Designing a minibinder against an Adlercreutzia nucleotidyltransferase domain

This site on a nucleotidyltransferase domain-containing protein from Adlercreutzia mixes several kinds of chemistry. A largely nonpolar helical face lies beside a strand with exposed backbone groups, and both acidic and basic side chains surround them. A binder has to cover the greasy surface while giving partners to the polar groups it buries.

Target sequence: MENSAIRTPAHPVGISDGLIEELASAIAGRVPGVRELILFGSRADGTYSSDSDLDLFVLVDGYERDRLHTTMACAAAAAAPARRRGLKRDVIAASVGDYRQRRAMAGSVEQEVYLKGVTIYAA

Starting 68-residue minibinder: MESEERMYYRIANRLLDILEKLGFPGNSYEDFEEIFYELFEAYVKEGKSEKEVKEEAKRLIEEAMERR

The two are predicted to dock like this:
Amino acid sequence: MENSAIRTPAHPVGISDGLIEELASAIAGRVPGVRELILFGSRADGTYSSDSDLDLFVLVDGYERDRLHTTMACAAAAAAPARRRGLKRDVIAASVGDYRQRRAMAGSVEQEVYLKGVTIYAA
Amino acid sequence: MESEERMYYRIANRLLDILEKLGFPGNSYEDFEEIFYELFEAYVKEGKSEKEVKEEAKRLIEEAMERR
């Protein structure tokens, strides 16, 4: 597997390079159309503790059935990598179109991801 | 305060954790999709407690295993 799609964060984040590689492989290898994996929340901004969740946003070309179904597929793929590190993952997926529309909406998760997220994978 | 959008998907992630712990037949999302959606509706729409959802999950998984 070529790792040219992995993005090394410009600053330290609360997950290891090994976990980044495992998440990218698991999610992009199982879910079609993955564009980006974006870390957000405390592990992205450095306010995390050992008990903090792994907050991950998955940007996709389009949904297989709907957003919930696509989110579930991504979350299922991420479960084992996160569990091996003792982390509780919280995964949300969105299509590129929904992301672009919703990141302009105050209070949305997409806006938080847009303003504060750290891209760890980009196809 | 967590947004309604974020809470909705957090519930979905937690339900996946519950199903995984219960060791249902099959190890992929597709194997438990029907069970997942039934439980998700009970949790979100009917206001069932996490305990009630776990008990229903055990029942549905046992029934699925008996069909195999």
């Amino acid at each position: 597997m070529e790792n040219s799609a992995i993005r090394t964060p410009a600053h330290p984040v609360g997950i290891s390079d090994g976990l980044i590689e495992e998440l990218a492989s698991a999610i992009a290898g199982r879910v079609p159309g993955v564009r980006e994996l974006i870390l957000f929340g405390s592990r992205a901004d450095g306010t995390y503790s050992s008990d903090s969740d792994l907050d991950l946003f998955v940007l996709v070309d389009g949904y297989e059935r709907d957003r919930l179904h696509t989110t579930m597929a991504c979350a299922a793929a991420a479960a084992a990598p996160a569990r091996r590190r003792g982390l509780k993952r919280d995964v949300i997926a969105a299509s590129v179109g929904d992301y672009r529309q919703r990141r302009a909406m105050a209070g949305s998760v997409e806006q938080e991801v847009y303003l504060k997220g750290v891209t760890i994978y980009a196809a | 305060m967590e947004s309604e959008e974020r809470m909705y998907y957090r519930i979905a992630n937690r339900l996946l954790d519950i199903l995984e712990k219960l060791g249902f037949p099959g190890n992929s999302y597709e194997d438990f999709e029907e069970i997942f959606y039934e439980l998700f509706e009970a949790y979100v729409k009917e206001g069932k407690s996490e305990k009630e959802v776990k008990e229903e999950a055990k029942r549905l998984i046992e029934e699925a295993m008996e069909r195999r």

All structures here are computed, and every gain, loss or lack of change is an estimate rather than a measurement. Each variant is built on the reference, the best design so far, and compared with it. Replacements are always in the binder, and target residues are labelled as such.

Variant 1. Y9→E/F36→Y sharply reduces predicted binding. In the reference, Y9 on binder helix 1 lies against target R67, L68, T71 and I92, while F36 on helix 2 touches target M72. The variant cannot be placed reliably. Both replacements add polarity at packing positions, and their effects cannot be separated here.

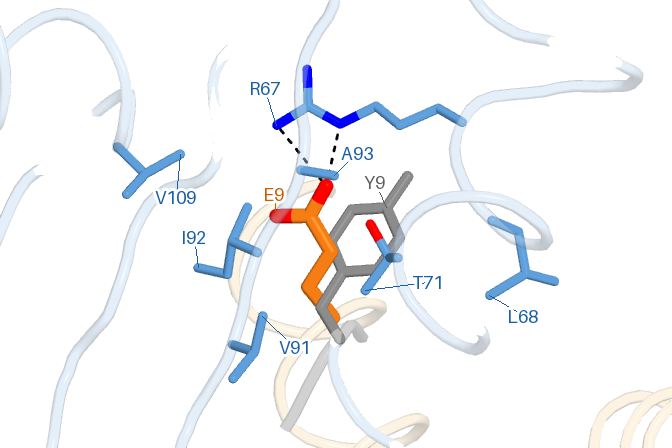
Y9→E (old side chain gray, new orange) with target residues in blue, including R67, L68, T71 and I92. In every panel, a dashed line is a polar contact in that particular model; the description keeps to bonds found in a majority of the models.

Variant 2. With R6→E/D17→L, computed binding goes down steeply. R6 normally rests on target F40 and forms salt bridges with target D55 and E112, and D17 pairs with target R89. No dependable model of the complex emerges. Either an acid facing acids or the loss of the D17 pairing could be responsible.

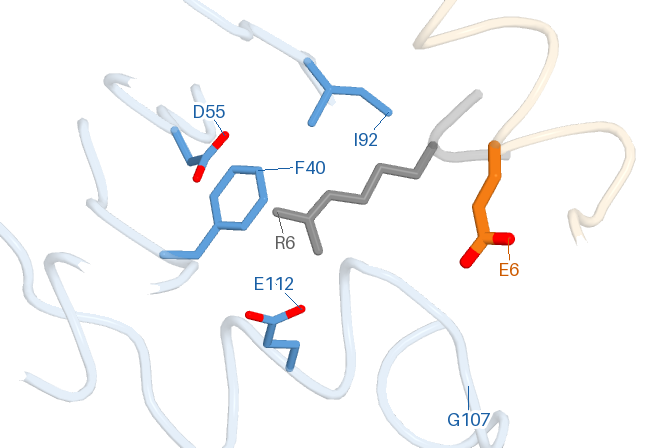
R6→E with target F40, D55 and E112.

Variant 3. Y9→F leaves predicted binding essentially unchanged. Phenylalanine keeps the packing against target R67, L68, T71 and I92, although binder Y29 loses a hydrogen bond to target H69. The ring appears to do the work at position 9, with little help from the hydroxyl. The reference retains tyrosine.

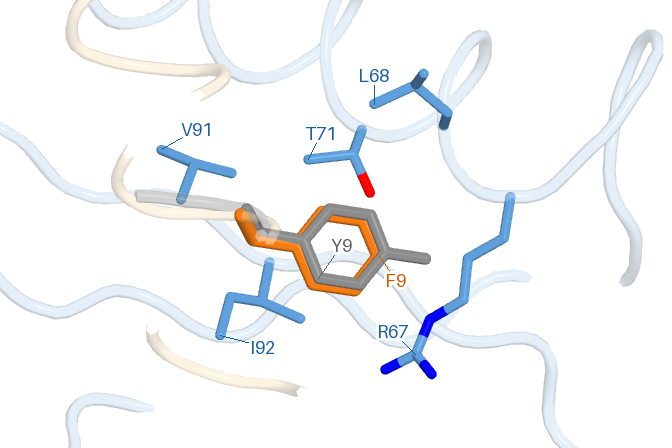
Y9→F among target R67, L68, T71 and I92.

Variant 4. Y9→R makes the modelled interaction much weaker. The arginine leaves target R67, L68 and T71 to form salt bridges with target D55 and D90, and the binder shifts. Binder R6 loses its contacts with target F40, D55 and E112. The new charge pairs seem to come at the expense of both R6 and the ring's packing.

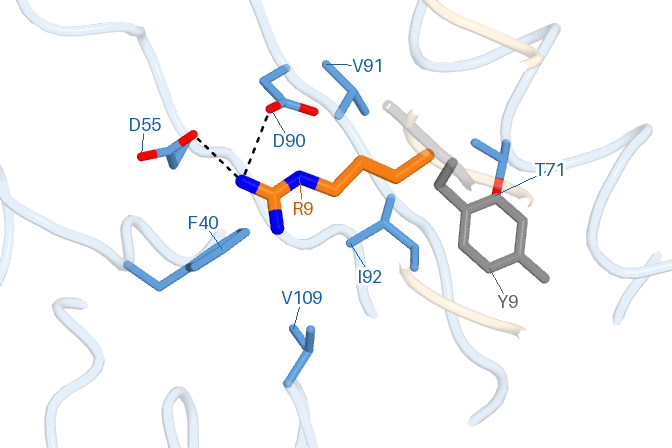
Y9→R with target F40, D55, D90 and I92.

Variant 5. Y29→F improves predicted binding and becomes the reference. This helix 2 ring still packs against target H69 and M72, but gives up its hydrogen bond to H69, and binder L16 loses touch with target M72. No added contact accounts for the gain. Possibly the hydrogen bond does not repay the cost of taking a hydroxyl out of water.

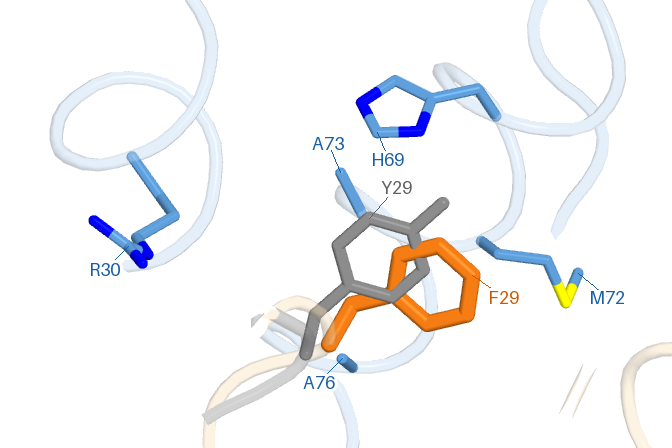
Y29→F beside target H69, M72, A73 and A76.

Variant 6. N13→D/F29→Q underperforms badly in silico. N13, on helix 1, lies against target D90 and hydrogen-bonds to the backbone of target V91, while F29 covers target H69 and M72. The variant's position on the target is uncertain. Aspartate lacks the amide's hydrogen-bond donor and glutamine lacks the ring, so either could contribute.

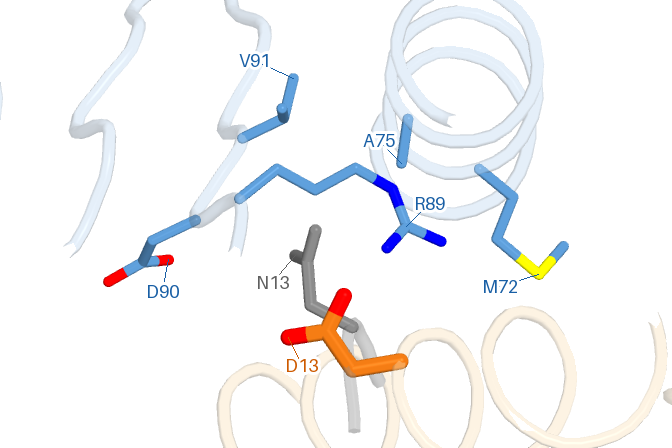
N13→D with target R89, D90 and V91.

Variant 7. For N13→Y, predicted binding falls a long way. The asparagine's fit against target D90 and the V91 backbone gives way to a complex too uncertain to interpret. A large ring probably cannot occupy a spot where a short amide reaches the target strand.

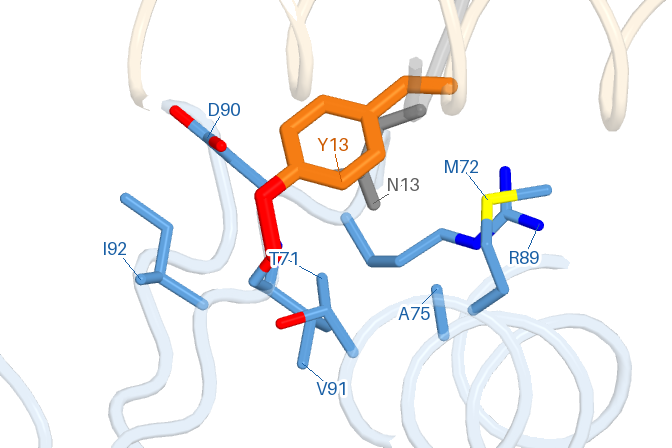
N13→Y near target M72, A75, D90 and V91.

Variant 8. The modelled interaction gets far weaker with N13→E/L16→K. No trustworthy binding mode is found. Glutamate would put a negative charge next to target D90, and lysine a positive one where L16, on helix 1, covers target A75 and A76. Both are plausible liabilities, but neither is tested alone.

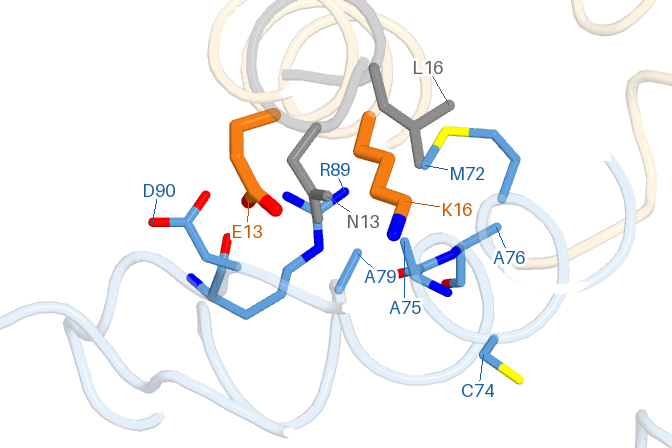
N13→E/L16→K laid onto the earlier design's pose, with target A75, A76, R89 and D90.

Variant 9. E33→L reduces predicted binding. The glutamate on helix 2 forms a salt bridge with target R65 and a hydrogen bond with target H69, whereas leucine makes no lasting contact. Binder F36 also takes over from binder F40 against target L68. The lost polar contacts, the altered packing or a large nonpolar group left without a partner could each matter.

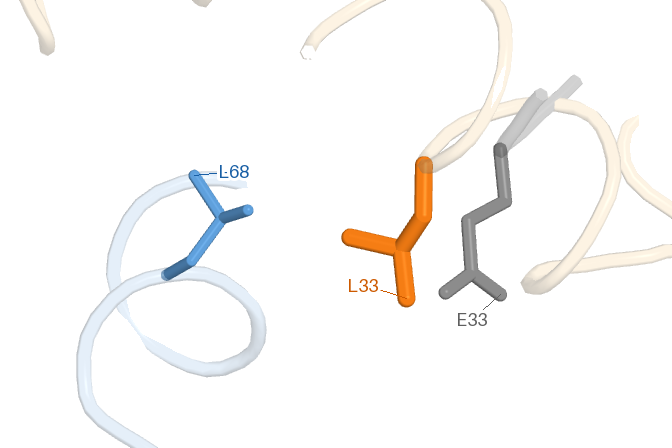
E33→L with target L68, the old binder laid onto the new pose.

Variant 10. Computed binding stays about level with E20→V. The salt bridge from helix 1 to target R83 becomes a glancing touch, and binder E33 loses its hydrogen bond to target H69. The R83 pairing seems to add little, perhaps because water competes for both charges. E20 is retained.

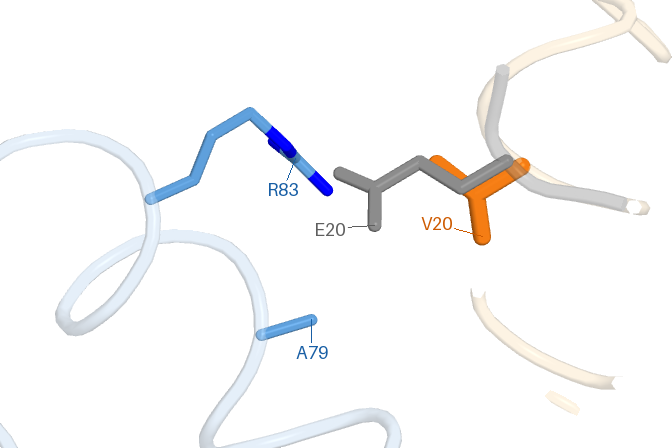
E20→V near target A79 and R83.

Variant 11. N13→M brings a large drop in computed binding. Methionine packs against target A75 and V91, but the hydrogen bond to the V91 backbone is gone, as is the one from binder R14 to the backbone of target R89. Nonpolar contact appears to be a poor substitute for hydrogen bonding along this strand.

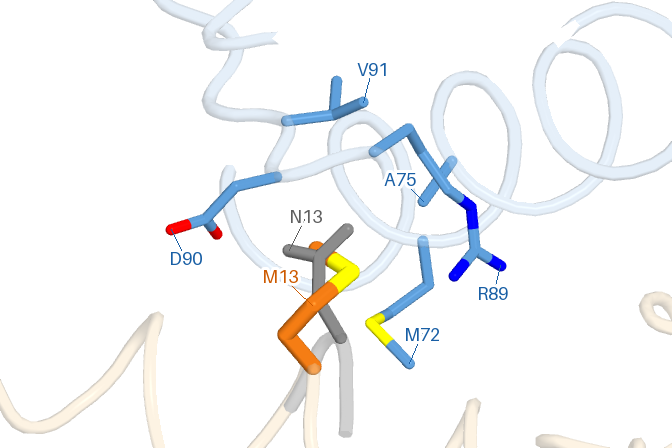
N13→M with target A75, R89, D90 and V91.

Variant 12. A12→I strongly underperforms the reference in silico. Alanine on helix 1 sits against target M72, while isoleucine meets target L68 instead. Binder Y9 loses L68, and binder R14 loses its hydrogen bond to the target R89 backbone. Binder F32 and F36 gain some packing, but the branched side chain probably takes up room its neighbours need.

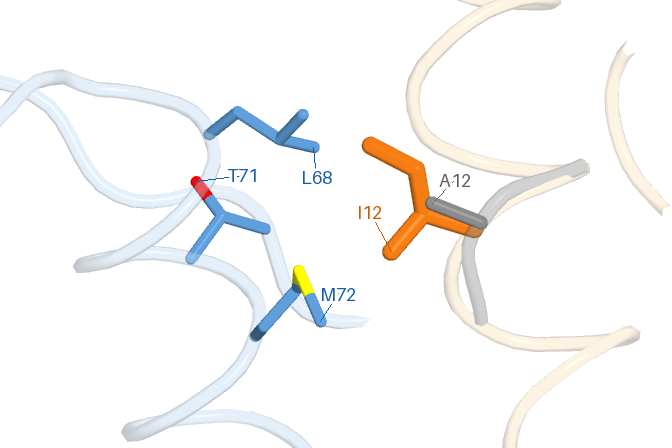
A12→I with target L68, T71 and M72.

Variant 13. Predicted binding is greatly reduced by R6→Y/Y9→N. The pair removes the charge that binds target D55 and E112, along with the ring that covers target R67, L68, T71 and I92. The resulting complex is too poorly defined to show which loss matters more.

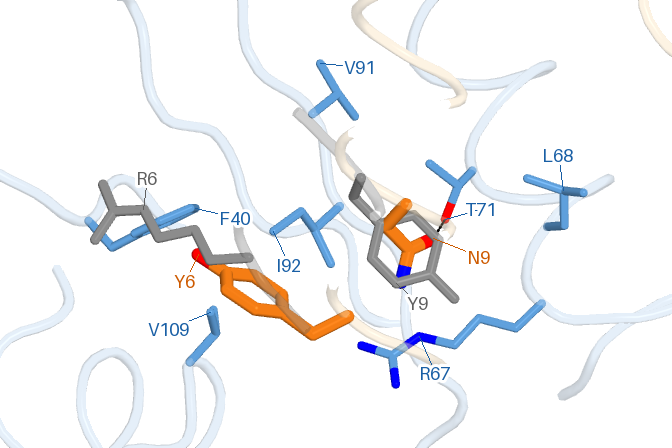
R6→Y/Y9→N with target F40, R67, L68, T71 and I92.

Variant 14. With E2→L/E33→A, computed binding goes up substantially, and both replacements enter the reference. Position 2, in the N-terminal loop, has no persistent target contact before or after. Alanine at 33 gives up the salt bridge to target R65 and only grazes target H69. Elsewhere, binder N13 gains a backbone hydrogen bond to target R89, L16 regains target M72, and F29 reaches target A73. The binder may seat more closely, though neither replacement can be credited alone. Since this design does well without the E33 pairing, its loss is unlikely to be the whole explanation for variant 9.

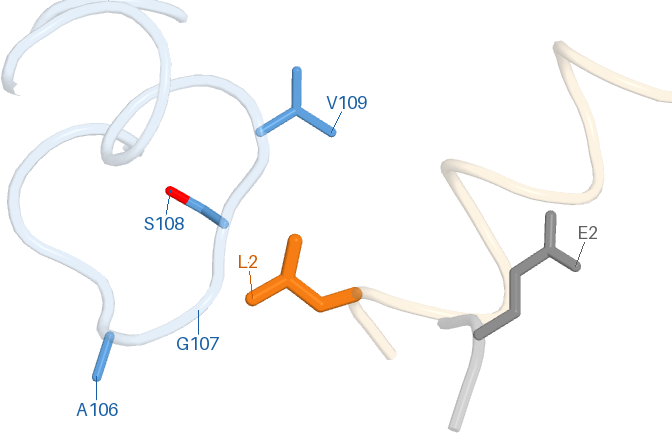
E2→L with target G107, S108 and V109, the old binder laid onto the new pose.

Variant 15. L16→W weakens the modelled interaction. Leucine spans target M72, A75 and A76, and tryptophan lets go of A75. Binder F29 loses target A76 and binder N13 its backbone bond to target R89, although binder R14 gains a salt bridge with target D53. The indole is probably too bulky for a patch shared with F29.

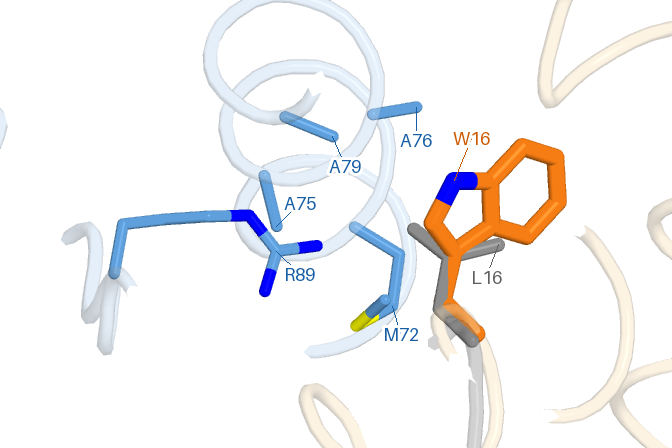
L16→W against target M72, A75 and A76.

Variant 16. F29→V sends computed binding sharply down. The ring covers target H69, M72, A73 and A76, of which valine reaches only M72. Binder R6, Y9 and A12 also lose packing, despite a new hydrogen bond from Y9 to target R67. Being nonpolar seems insufficient here without the ring's reach.

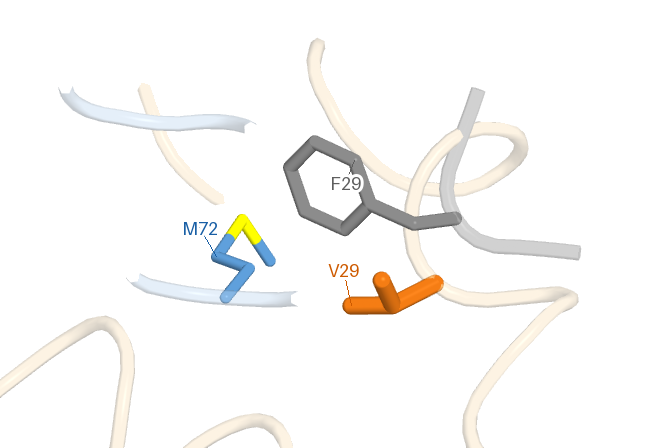
F29→V with target M72, the old binder laid onto the new pose.

Variant 17. F36→Y, this time alone, makes predicted binding much weaker. Phenylalanine packs against target M72, but tyrosine scarcely reaches it, and binder Y37 switches its hydrogen bond from target H69 to target D66. The hydroxyl probably fits poorly in this nonpolar spot. It may also have contributed in variant 1.

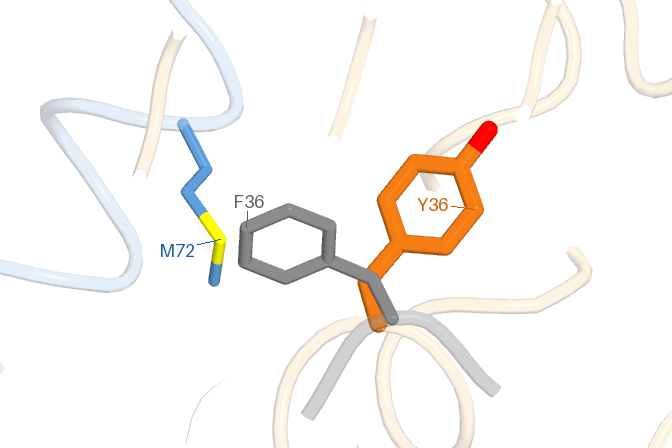
F36→Y beside target M72.

Variant 18. S28→E outperforms the reference in silico and replaces it. Serine, in the loop before helix 2, makes no sustained target contact, and glutamate only brushes target R30. That contact hardly explains the gain. Longer-range attraction to the arginine, or an acid stabilising the start of the helix, may help.

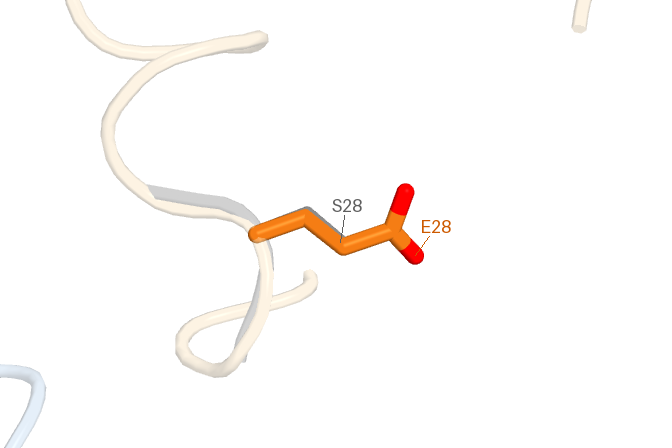
S28→E, with no target residue close enough to be drawn.

The best design overall carries E2→L/S28→E/Y29→F/E33→A. Its predicted binding is far better than that of the start, and its interface is modelled with confidence.

Final sequence: MLSEERMYYRIANRLLDILEKLGFPGNEFEDFAEIFYELFEAYVKEGKSEKEVKEEAKRLIEEAMERR

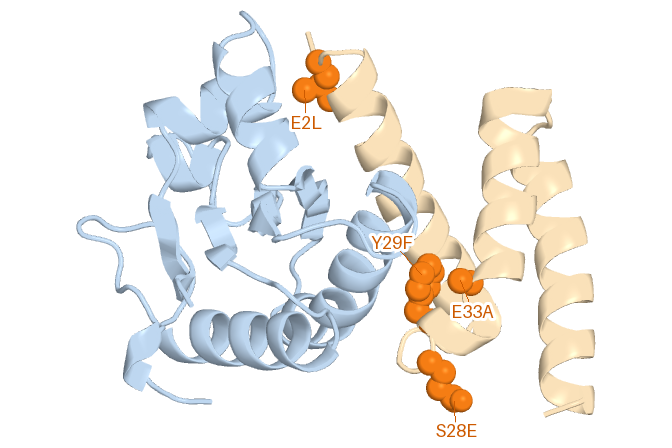
The whole final complex, with the target pale blue, the binder pale orange and side chains that differ from the start as orange spheres.

The predictions favor a closely fitted nonpolar centre on the target helix carrying L68, M72 and A76. This means an aromatic ring at binder position 9, either tyrosine or phenylalanine, and phenylalanine rather than tyrosine at 29 and 36. Alanine suits 12 and leucine suits 16. Along the target strand from R89 to V91, they favor asparagine at 13, with R14 also bonding to the backbone.

Around this centre, the final model pairs binder R6 with target D55 and E112, R10 with target D53 and D90, E5 with target R67 and R102, and D17 with target R89. These pairs are reasonable to keep, though none is tested by a single replacement. The E20 salt bridge looks dispensable. Glutamate is favored at 28, and alanine at 33 together with leucine at 2.

The changes to avoid, by these predictions, are extra bulk at 12, 13 or 16, a charge at 9, a small side chain at 29, a hydroxyl at 36 and leucine at 33.